The nanobody in this example covers a largely helical surface of RelE, an addiction module toxin from Candidatus Pacearchaeota. Two helices and a neighbouring strand near the target's N-terminus present a patch of leucine, valine and tryptophan side chains, bordered by lysines and an arginine.

The target sequence is: MSHKVIWSKKSLDFLNKLEPFVSKRIVKYVREFSENPRAREFKRLKGESAFRLRAGNYRIIFDFDSKNQQIQIIGIGHRKNIYK

The starting nanobody, numbered sequentially along its chain, is: QVQLQESGGGLVQAGGSLRLSCAASGRTSDLDAIGWFRQAPGKEREFVAAISWSGGSTKYVDSVKGRFTISRDNSKNTVYLEMNSLKPEDTAVYYCGALPTSLLRLVGVDLVVYWGQGTQVTVSS

Predicted structure:
């Protein structure tokens, strides 16, 4: 079931700081996720209503709004573990 | 919900002009921009121009700079694309799309949340 993607200002600002190729790939990955959420692994964040989706070296924090069939992108961050 | 309706397409001779309109119903604060996109036969849909509702900032693809002008009328929730000095390579179906931002590096087809139905522009040589 397809969902509309709603991007927070914070997530868009993060994307705008990345290399254009990287930000375009993340945007495409999220759009594809929204079309078939079962095709990707995601986890609920402990103690919160939000979820985490892994997109390569990045984590995408989002909420499901089932009532309005929306995926709300709250934030994006780089995986901290890559430097270990 | 946002609904978008394009109008103003048609047949025009090379060197001619057309003005496209994109009427938006239901604009929301989290969809701060309208973009124009086009799709020629056998090609992928591509970005043409975008404008923000709040700031009026604009972006154009290089191939239309100096020939196309995007503008907005916030009181009518309408965005316009004035197309001058039209060339046969401008022939395409033109779509408007609602975007969460007009930040220049992010605008593209994958960021569009709502699409219009499209309007045909045909430029004869």
């Amino acid at each position: 079931m397809s969902h509309k993607v709603i991007w927070s200002k914070k997530s868009l600002d993060f994307l705008n700081k990345l290399e254009p190729f990287v930000s375009k790939r993340i945007v495409k990955y999220v759009r594809e996720f929204s079309e078939n959420p079962r095709a990707r692994e995601f986890k609920r964040l402990k103690g919160e209503s939000a979820f985490r989706l892994r997109a390569g070296n990045y984590r995408i924090i989002f909420d499901f709004d089932s009532k309005n069939q929306q995926i709300q992108i709250i934030g994006i961050g780089h995986r901290k573990n890559i430097y270990k | 919900q946002v609904q978008l309706q394009e109008s103003g397409g048609g047949l025009v001779q090379a060197g001619g002009s057309l003005r496209l309109s994109c009427a938006a119903s239901g604009r929301t604060s989290d969809l701060d921009a309208i973009g124009w996109f086009r799709q020629a036969p056998g090609k992928e849909r591509e970005f043409v121009a975008a404008i923000s509702w709040s700031g009026g900032s604009t972006k154009y693809v290089d191939s239309v700079k100096g020939r196309f002008t995007i503008s907005r009328d916030n009181s009518k929730n309408t965005v316009y694309l004035e197309m001058n000095s039209l060339k046969p390579e401008d022939t395409a179906v033109y779509y408007c799309g609602a975007l969460p931002t007009s930040l220049l590096r992010l605008v593209g087809v994958d960021l569009v949340v709502y699409w219009g139905q499209g309007t045909q522009v045909t430029v004869s040589s």

All structures and binding effects here come from a computer model's assessment of the interface, not from measurement.

The binder engages through its CDR3 loop. Its Pro100, Thr101, Leu106 and Leu111 cover the hydrophobic patch of target Trp7, Leu12, Leu15 and Val27. Around this patch, binder Leu103 and Arg105 meet target Asn16, Asp110 pairs with target Arg31, and Val113 and Tyr114 lie against target Lys4. Each mutant is made from the baseline, the best design so far, and compared with it.

Consider A33S+R105K+V113T. Binder Ala33, in CDR1, has no lasting contact with the target. Arg105 hydrogen-bonds to the backbone of target Asn16 and Leu18 and rests against Asn16 and Pro20, while Val113 touches target Lys4 and bonds to it through its own backbone. The mutant comes out far ahead in the prediction and becomes the baseline. Lys105 reproduces the arginine's contacts, Thr113 stays against Lys4 without the hydrogen bond, and Ser33 remains off the interface. These contacts do not explain the gain, and no single mutation can be credited.

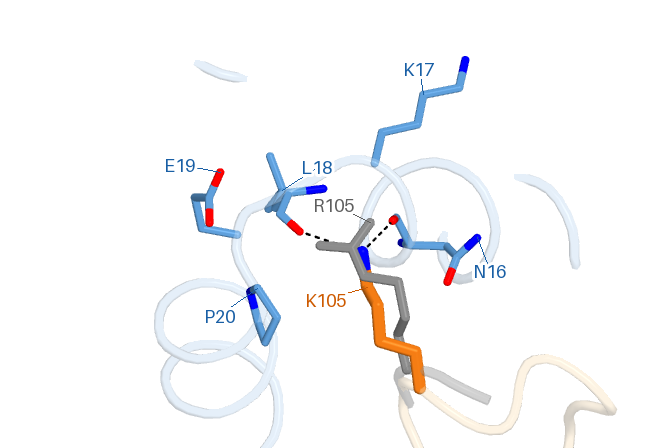
R105K beside target Asn16 through Pro20, with the old side chain in gray, the new one in orange and target residues in blue. These views use one predicted model apiece and draw its polar contacts as dashes; the discussion ignores those that don't recur across predictions.

In L103S+D110P+Y114I, the binder gives up Leu103, which touches target Asn16, and Tyr114, which touches target Lys4. It also exchanges Asp110, which lies against target Val27, Lys28 and Arg31 and forms a salt bridge with the arginine. The combination is predicted to diminish binding greatly. The model cannot place the mutant reliably, so no new contacts can be read. Proline removes the charge and restricts the backbone, a plausible cause, although the other mutations may contribute.

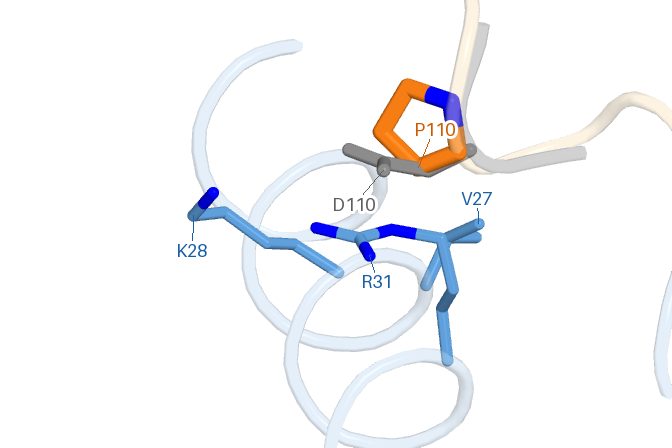
D110P laid onto the baseline pose, near target Val27, Lys28 and Arg31.

L103S+K105R+L106G alters the binder residues gathered around target Asn16. Leu103 touches it, Lys105 bonds to its backbone, and Leu106 spans it together with Leu12 and Leu15. In the prediction this mutant falls far behind, with no dependable bound arrangement. Glycine has no side chain to cover the target's leucines and also loosens a loop, so lost packing and added flexibility are both reasonable suspects.

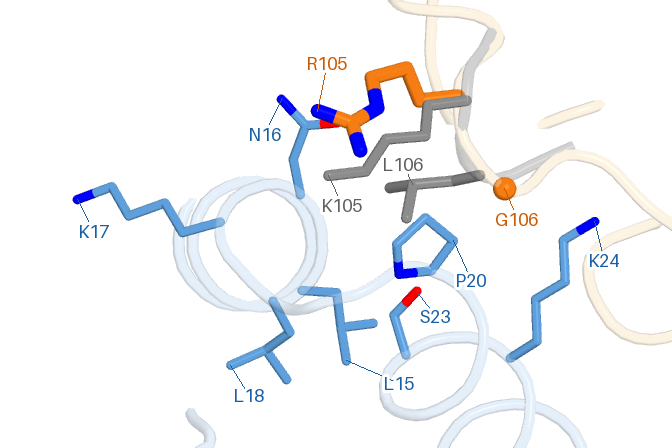
K105R+L106G laid onto the baseline pose, with target Leu15, Asn16, Pro20 and neighbours.

S33A+K105R restores two starting residues. Binder Ser33 makes no stable target contact, and Lys105 holds the backbone of target Asn16 and Leu18. The result is a large predicted loss of binding. Arg105 adds hydrogen bonds, including one to the backbone of target Leu15, but binder Leu106 leaves target Leu12, Leu15 and Asn16 for Pro20, and Leu103 moves onto the two leucines. This rearrangement may cost more than the added bonds return, though either mutation could be responsible. Since Thr113 is retained, V113T alone cannot account for the earlier gain.

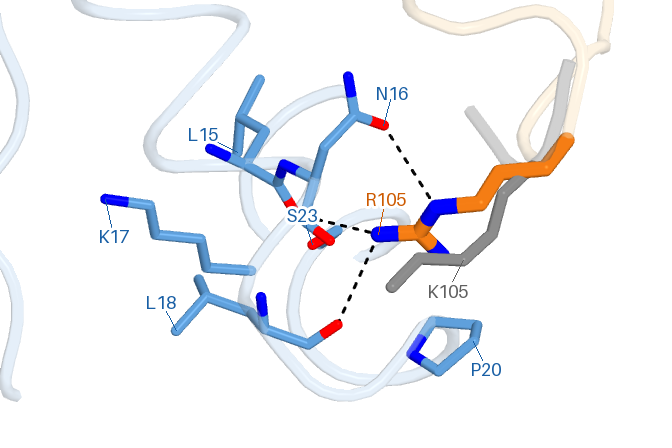
K105R among target Leu15, Asn16, Leu18, Pro20 and nearby residues.

D110Q+L111W+T113Q lies further along CDR3, where Asp110 pairs with target Arg31, Leu111 sits against target Trp7 and Val27, and Thr113 meets target Lys4. The mutant comes out far behind in the prediction, and its placement is uncertain. Neutral glutamine cannot make a salt bridge, and tryptophan may be too large for the leucine's space.

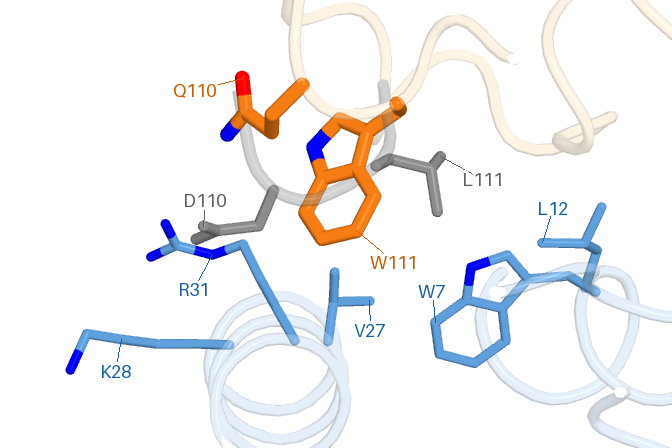
D110Q+L111W with target Trp7, Leu12, Val27, Lys28 and Arg31.

K105F+V107Y+Y114K replaces the binder lysine that bonds to the target backbone, a valine that only grazes target Lys24, and the tyrosine beside target Lys4. Predicted binding drops steeply, and no convincing complex emerges. A phenylalanine side chain cannot donate the lysine's hydrogen bonds, and Lys114 would bring positive charge close to Lys4. Either could matter.

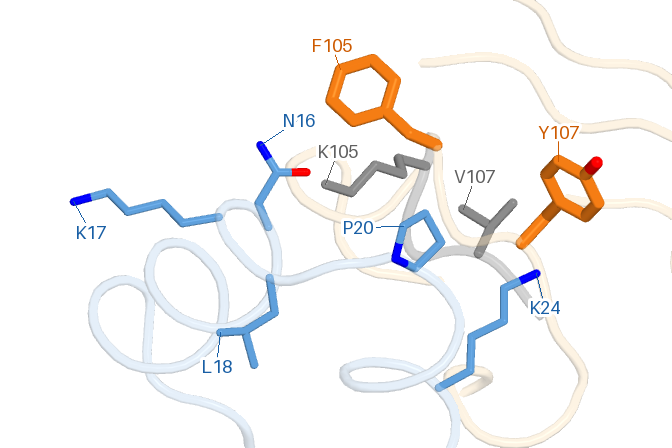
K105F+V107Y laid onto the baseline pose, near target Asn16, Lys17, Leu18, Pro20 and Lys24.

K105N+L106R+Y114A changes the same lysine and tyrosine, along with binder Leu106, which covers target Leu12 and Leu15. This set is also predicted to diminish binding sharply, leaving the bound position unresolved. A charged arginine is probably a poor partner for the target's leucines, and the shorter side chains at 105 and 114 may not reach their former partners.

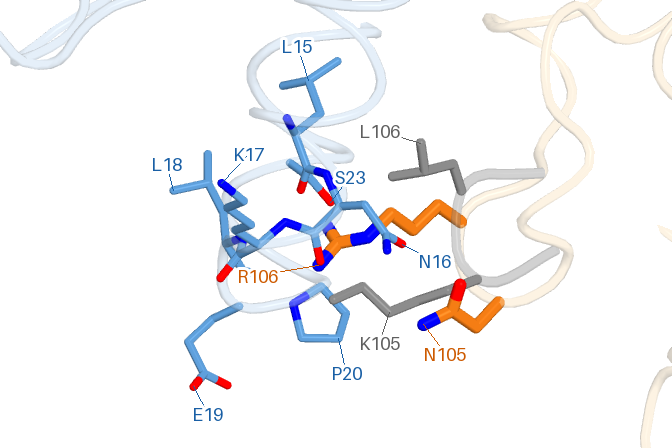
K105N+L106R laid onto the baseline pose, beside target Leu15 through Pro20 and Ser23.

D110G+Y114F removes the binder carboxylate facing target Arg31 and the hydroxyl of the tyrosine against target Lys4. The prediction puts the pair far behind the baseline and offers no trustworthy geometry. Because phenylalanine keeps the aromatic ring, suspicion falls mainly on the loss of Asp110, although the two effects are not separated.

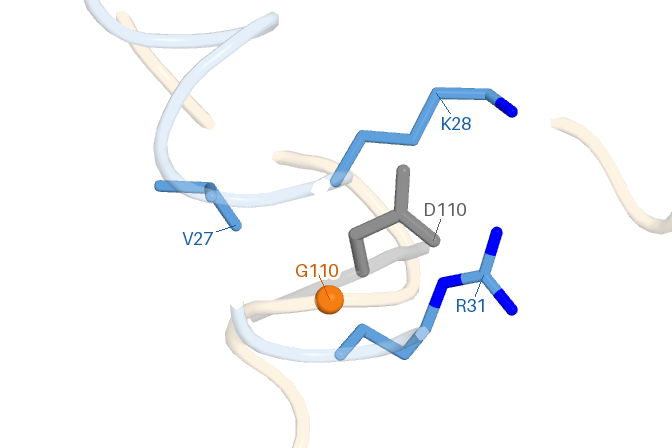
D110G opposite target Val27, Lys28 and Arg31.

P100W+V107I+L111F enlarges three nonpolar binder residues: Pro100 against target Leu12, Val107 at the edge of target Lys24, and Leu111 against target Trp7 and Val27. The mutant trails by a wide margin in the prediction, and the model does not settle on a complex. The added bulk may crowd the interface, or the loop may need the proline to hold its shape.

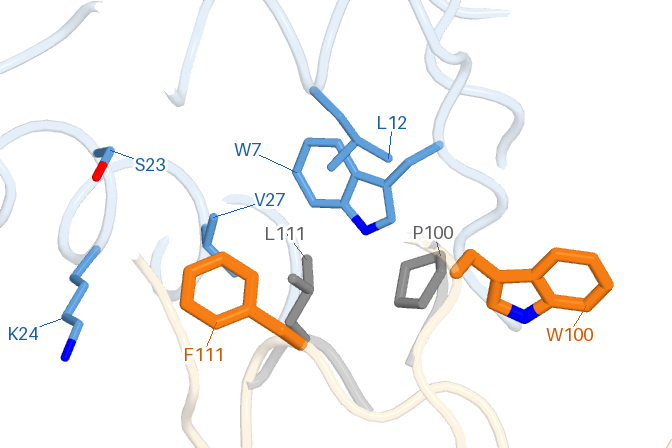
P100W+L111F laid onto the baseline pose, with target Trp7, Leu12, Ser23, Lys24 and Val27.

P100M+Y114Q puts flexible side chains in place of the binder rings that touch target Leu12 and Lys4. Binding is predicted to be greatly diminished, and the new contacts cannot be assigned. Methionine could still offer a nonpolar surface to Leu12, so the missing feature may be the proline's backbone restraint, the tyrosine's flat face, or both.

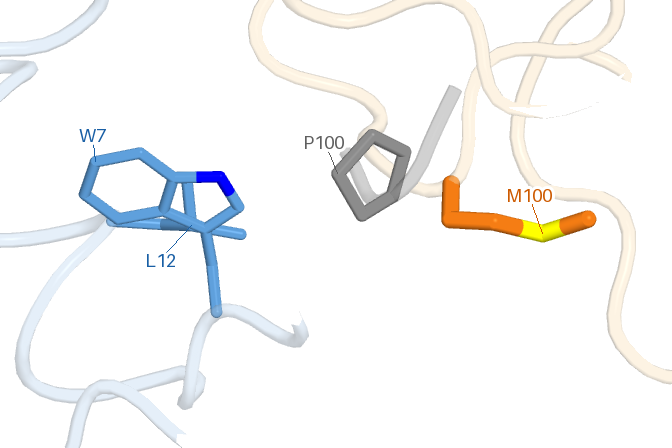
P100M near target Trp7 and Leu12.

P100V+D110G again changes the binder proline at target Leu12, now together with the aspartate at target Arg31. It comes out far behind in the prediction, without a well-defined binding position. Besides removing the salt bridge, these mutations free the backbone at two points in CDR3, which may make the bound shape harder to maintain.

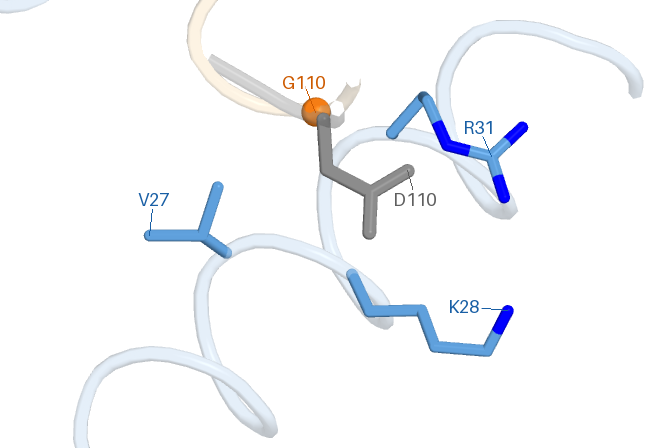
D110G laid onto the baseline pose, facing target Val27, Lys28 and Arg31.

G55D+K105R+G108D replaces two binder glycines, in CDR2 and CDR3, that have no persistent target contact, and the lysine bonded to the backbone of target Asn16 and Leu18. The mutant comes out about level in the prediction, so the baseline is kept. Arg105 preserves those backbone bonds and adds another hydrogen bond to Asn16, Asp108 brushes target Lys24, and Asp55 stays clear. Arginine is therefore acceptable at 105 in this setting. The loss with S33A+K105R may owe more to position 33, or the aspartates may offset a cost here.

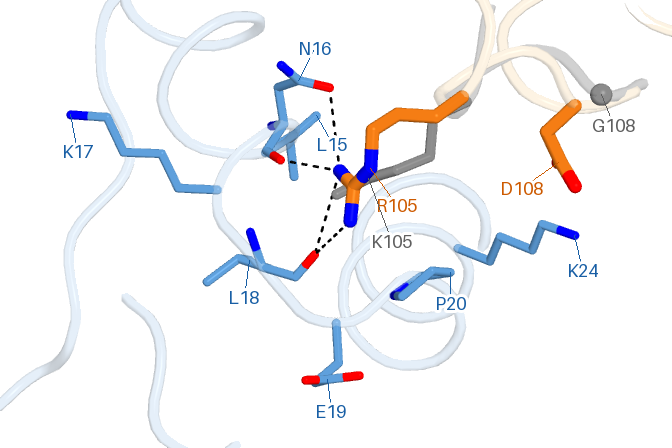
K105R+G108D with target Leu15 through Pro20 and Lys24.

L111I+Y114R changes the binder leucine against target Trp7 and Val27 and the tyrosine against target Lys4. Predicted binding is much weaker, and the model finds no reliable fit. Isoleucine branches closer to the backbone than leucine and may fill the space differently, while arginine could be repelled by Lys4.

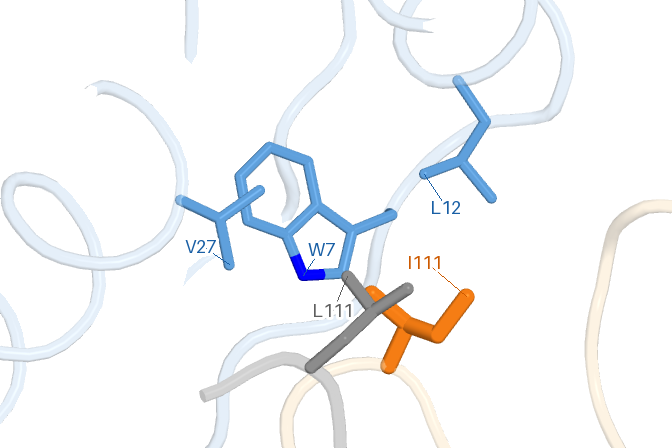
L111I beside target Trp7, Leu12 and Val27.

L103N+Y114L makes the binder residue at target Asn16 polar and the one at target Lys4 aliphatic. The prediction leaves this mutant far behind, with its contacts undetermined. Two asparagines can hydrogen-bond in principle, but any such benefit apparently fails to make up for replacing Leu103, Tyr114 or both.

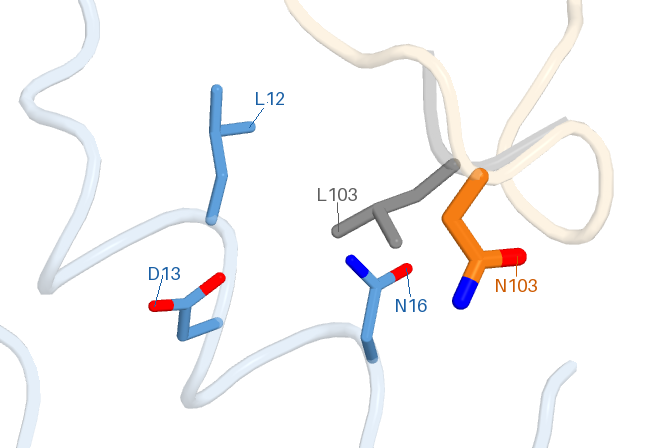
L103N near target Leu12, Asp13 and Asn16.

K105M+T113Y+Y114D replaces the binder lysine at target Asn16, Leu18 and Pro20, and the threonine and tyrosine at target Lys4. It is predicted to diminish binding severely. The nanobody adopts a different pose, in which Tyr113 lies against target Lys9 and Leu12, and neither Met105 nor Asp114 keeps a stable contact. No lasting salt bridge forms between Asp114 and Lys4. Losing anchors on both sides of the patch may be what lets the binder move.

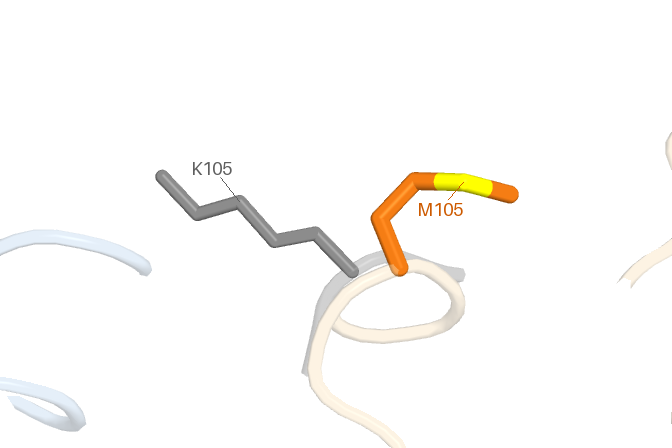
K105M with the baseline binder laid onto the new pose, where no target residue is close enough to be drawn.

T101V+L106F changes binder Thr101, which only skims target Leu12 in the baseline, and Leu106, which covers target Leu12, Leu15 and Asn16. The pair is predicted to boost binding and becomes the baseline. The pose shifts, and Phe106 keeps target Leu15 while reaching Ser23, Lys24 and Val27; Val101 has no lasting contact. Binder Asp30, in CDR1, now touches target Ile6, and Thr113 hydrogen-bonds to the backbone of target Val5. In exchange, Leu103 loses its packing against target Asn16, and Lys105 lets go of target Leu18 and Pro20. The ring probably helps by bridging the two helices, but its effect is not isolated from that of T101V.

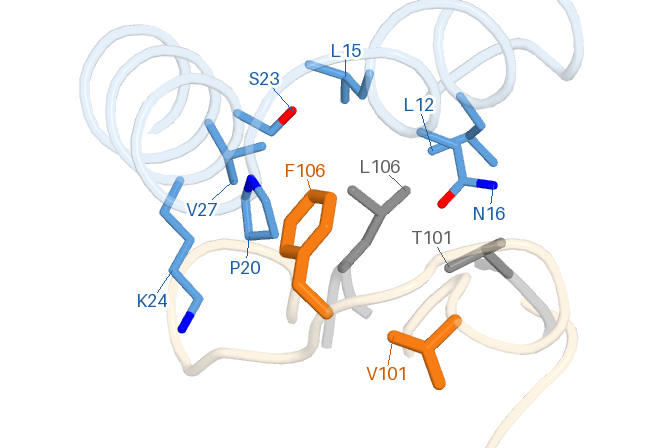
T101V+L106F with target Leu12, Leu15, Asn16, Pro20, Ser23, Lys24 and Val27.

The best design overall is thus A33S+T101V+R105K+L106F+V113T. It comes out far ahead of the starting nanobody in the prediction, with an interface modelled at moderate confidence.

Its sequence is: QVQLQESGGGLVQAGGSLRLSCAASGRTSDLDSIGWFRQAPGKEREFVAAISWSGGSTKYVDSVKGRFTISRDNSKNTVYLEMNSLKPEDTAVYYCGALPVSLLKFVGVDLVTYWGQGTQVTVSS

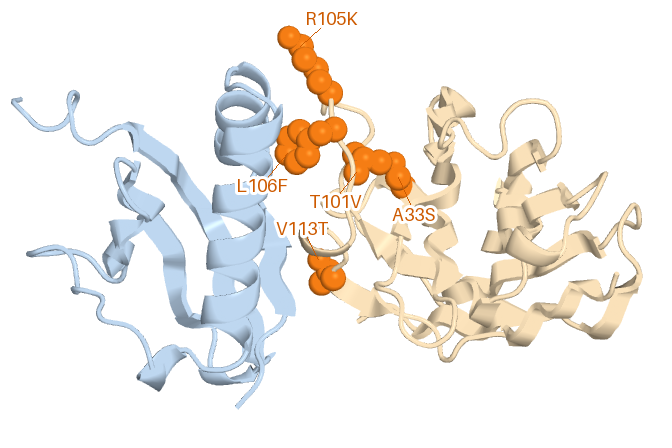
The whole final complex, with the target in pale blue, the binder in pale orange and side chains that differ from the start as orange spheres.

Against this target, the predictions favor a CDR3 with a nonpolar centre and polar anchors at its edges. Binder position 106 suits a large hydrophobic side chain, best seen as phenylalanine, accompanied by Val101, between target Leu15 and Val27. Pro100 and Leu104 cover target Leu12, and Leu111 meets target Val27. At the edges, the favored residues are an aspartate at 110 for target Arg31, Leu103 and a long basic residue at 105 beside target Asn16, and Thr113 and Tyr114 along the strand at target Lys4 and Val5. In the final model, both Leu103 and Lys105 bond to Asn16 through their own backbones. Ser33 is worth retaining even though it has no direct contact.

The predictions disfavor combinations that remove the charge at 110, replace Pro100, put glycine or arginine at 106, make 103 polar, reshape Leu111 or substitute Tyr114. Each of these changes appears only alongside others, so they are cautions about likely weak points, and their individual costs remain unknown.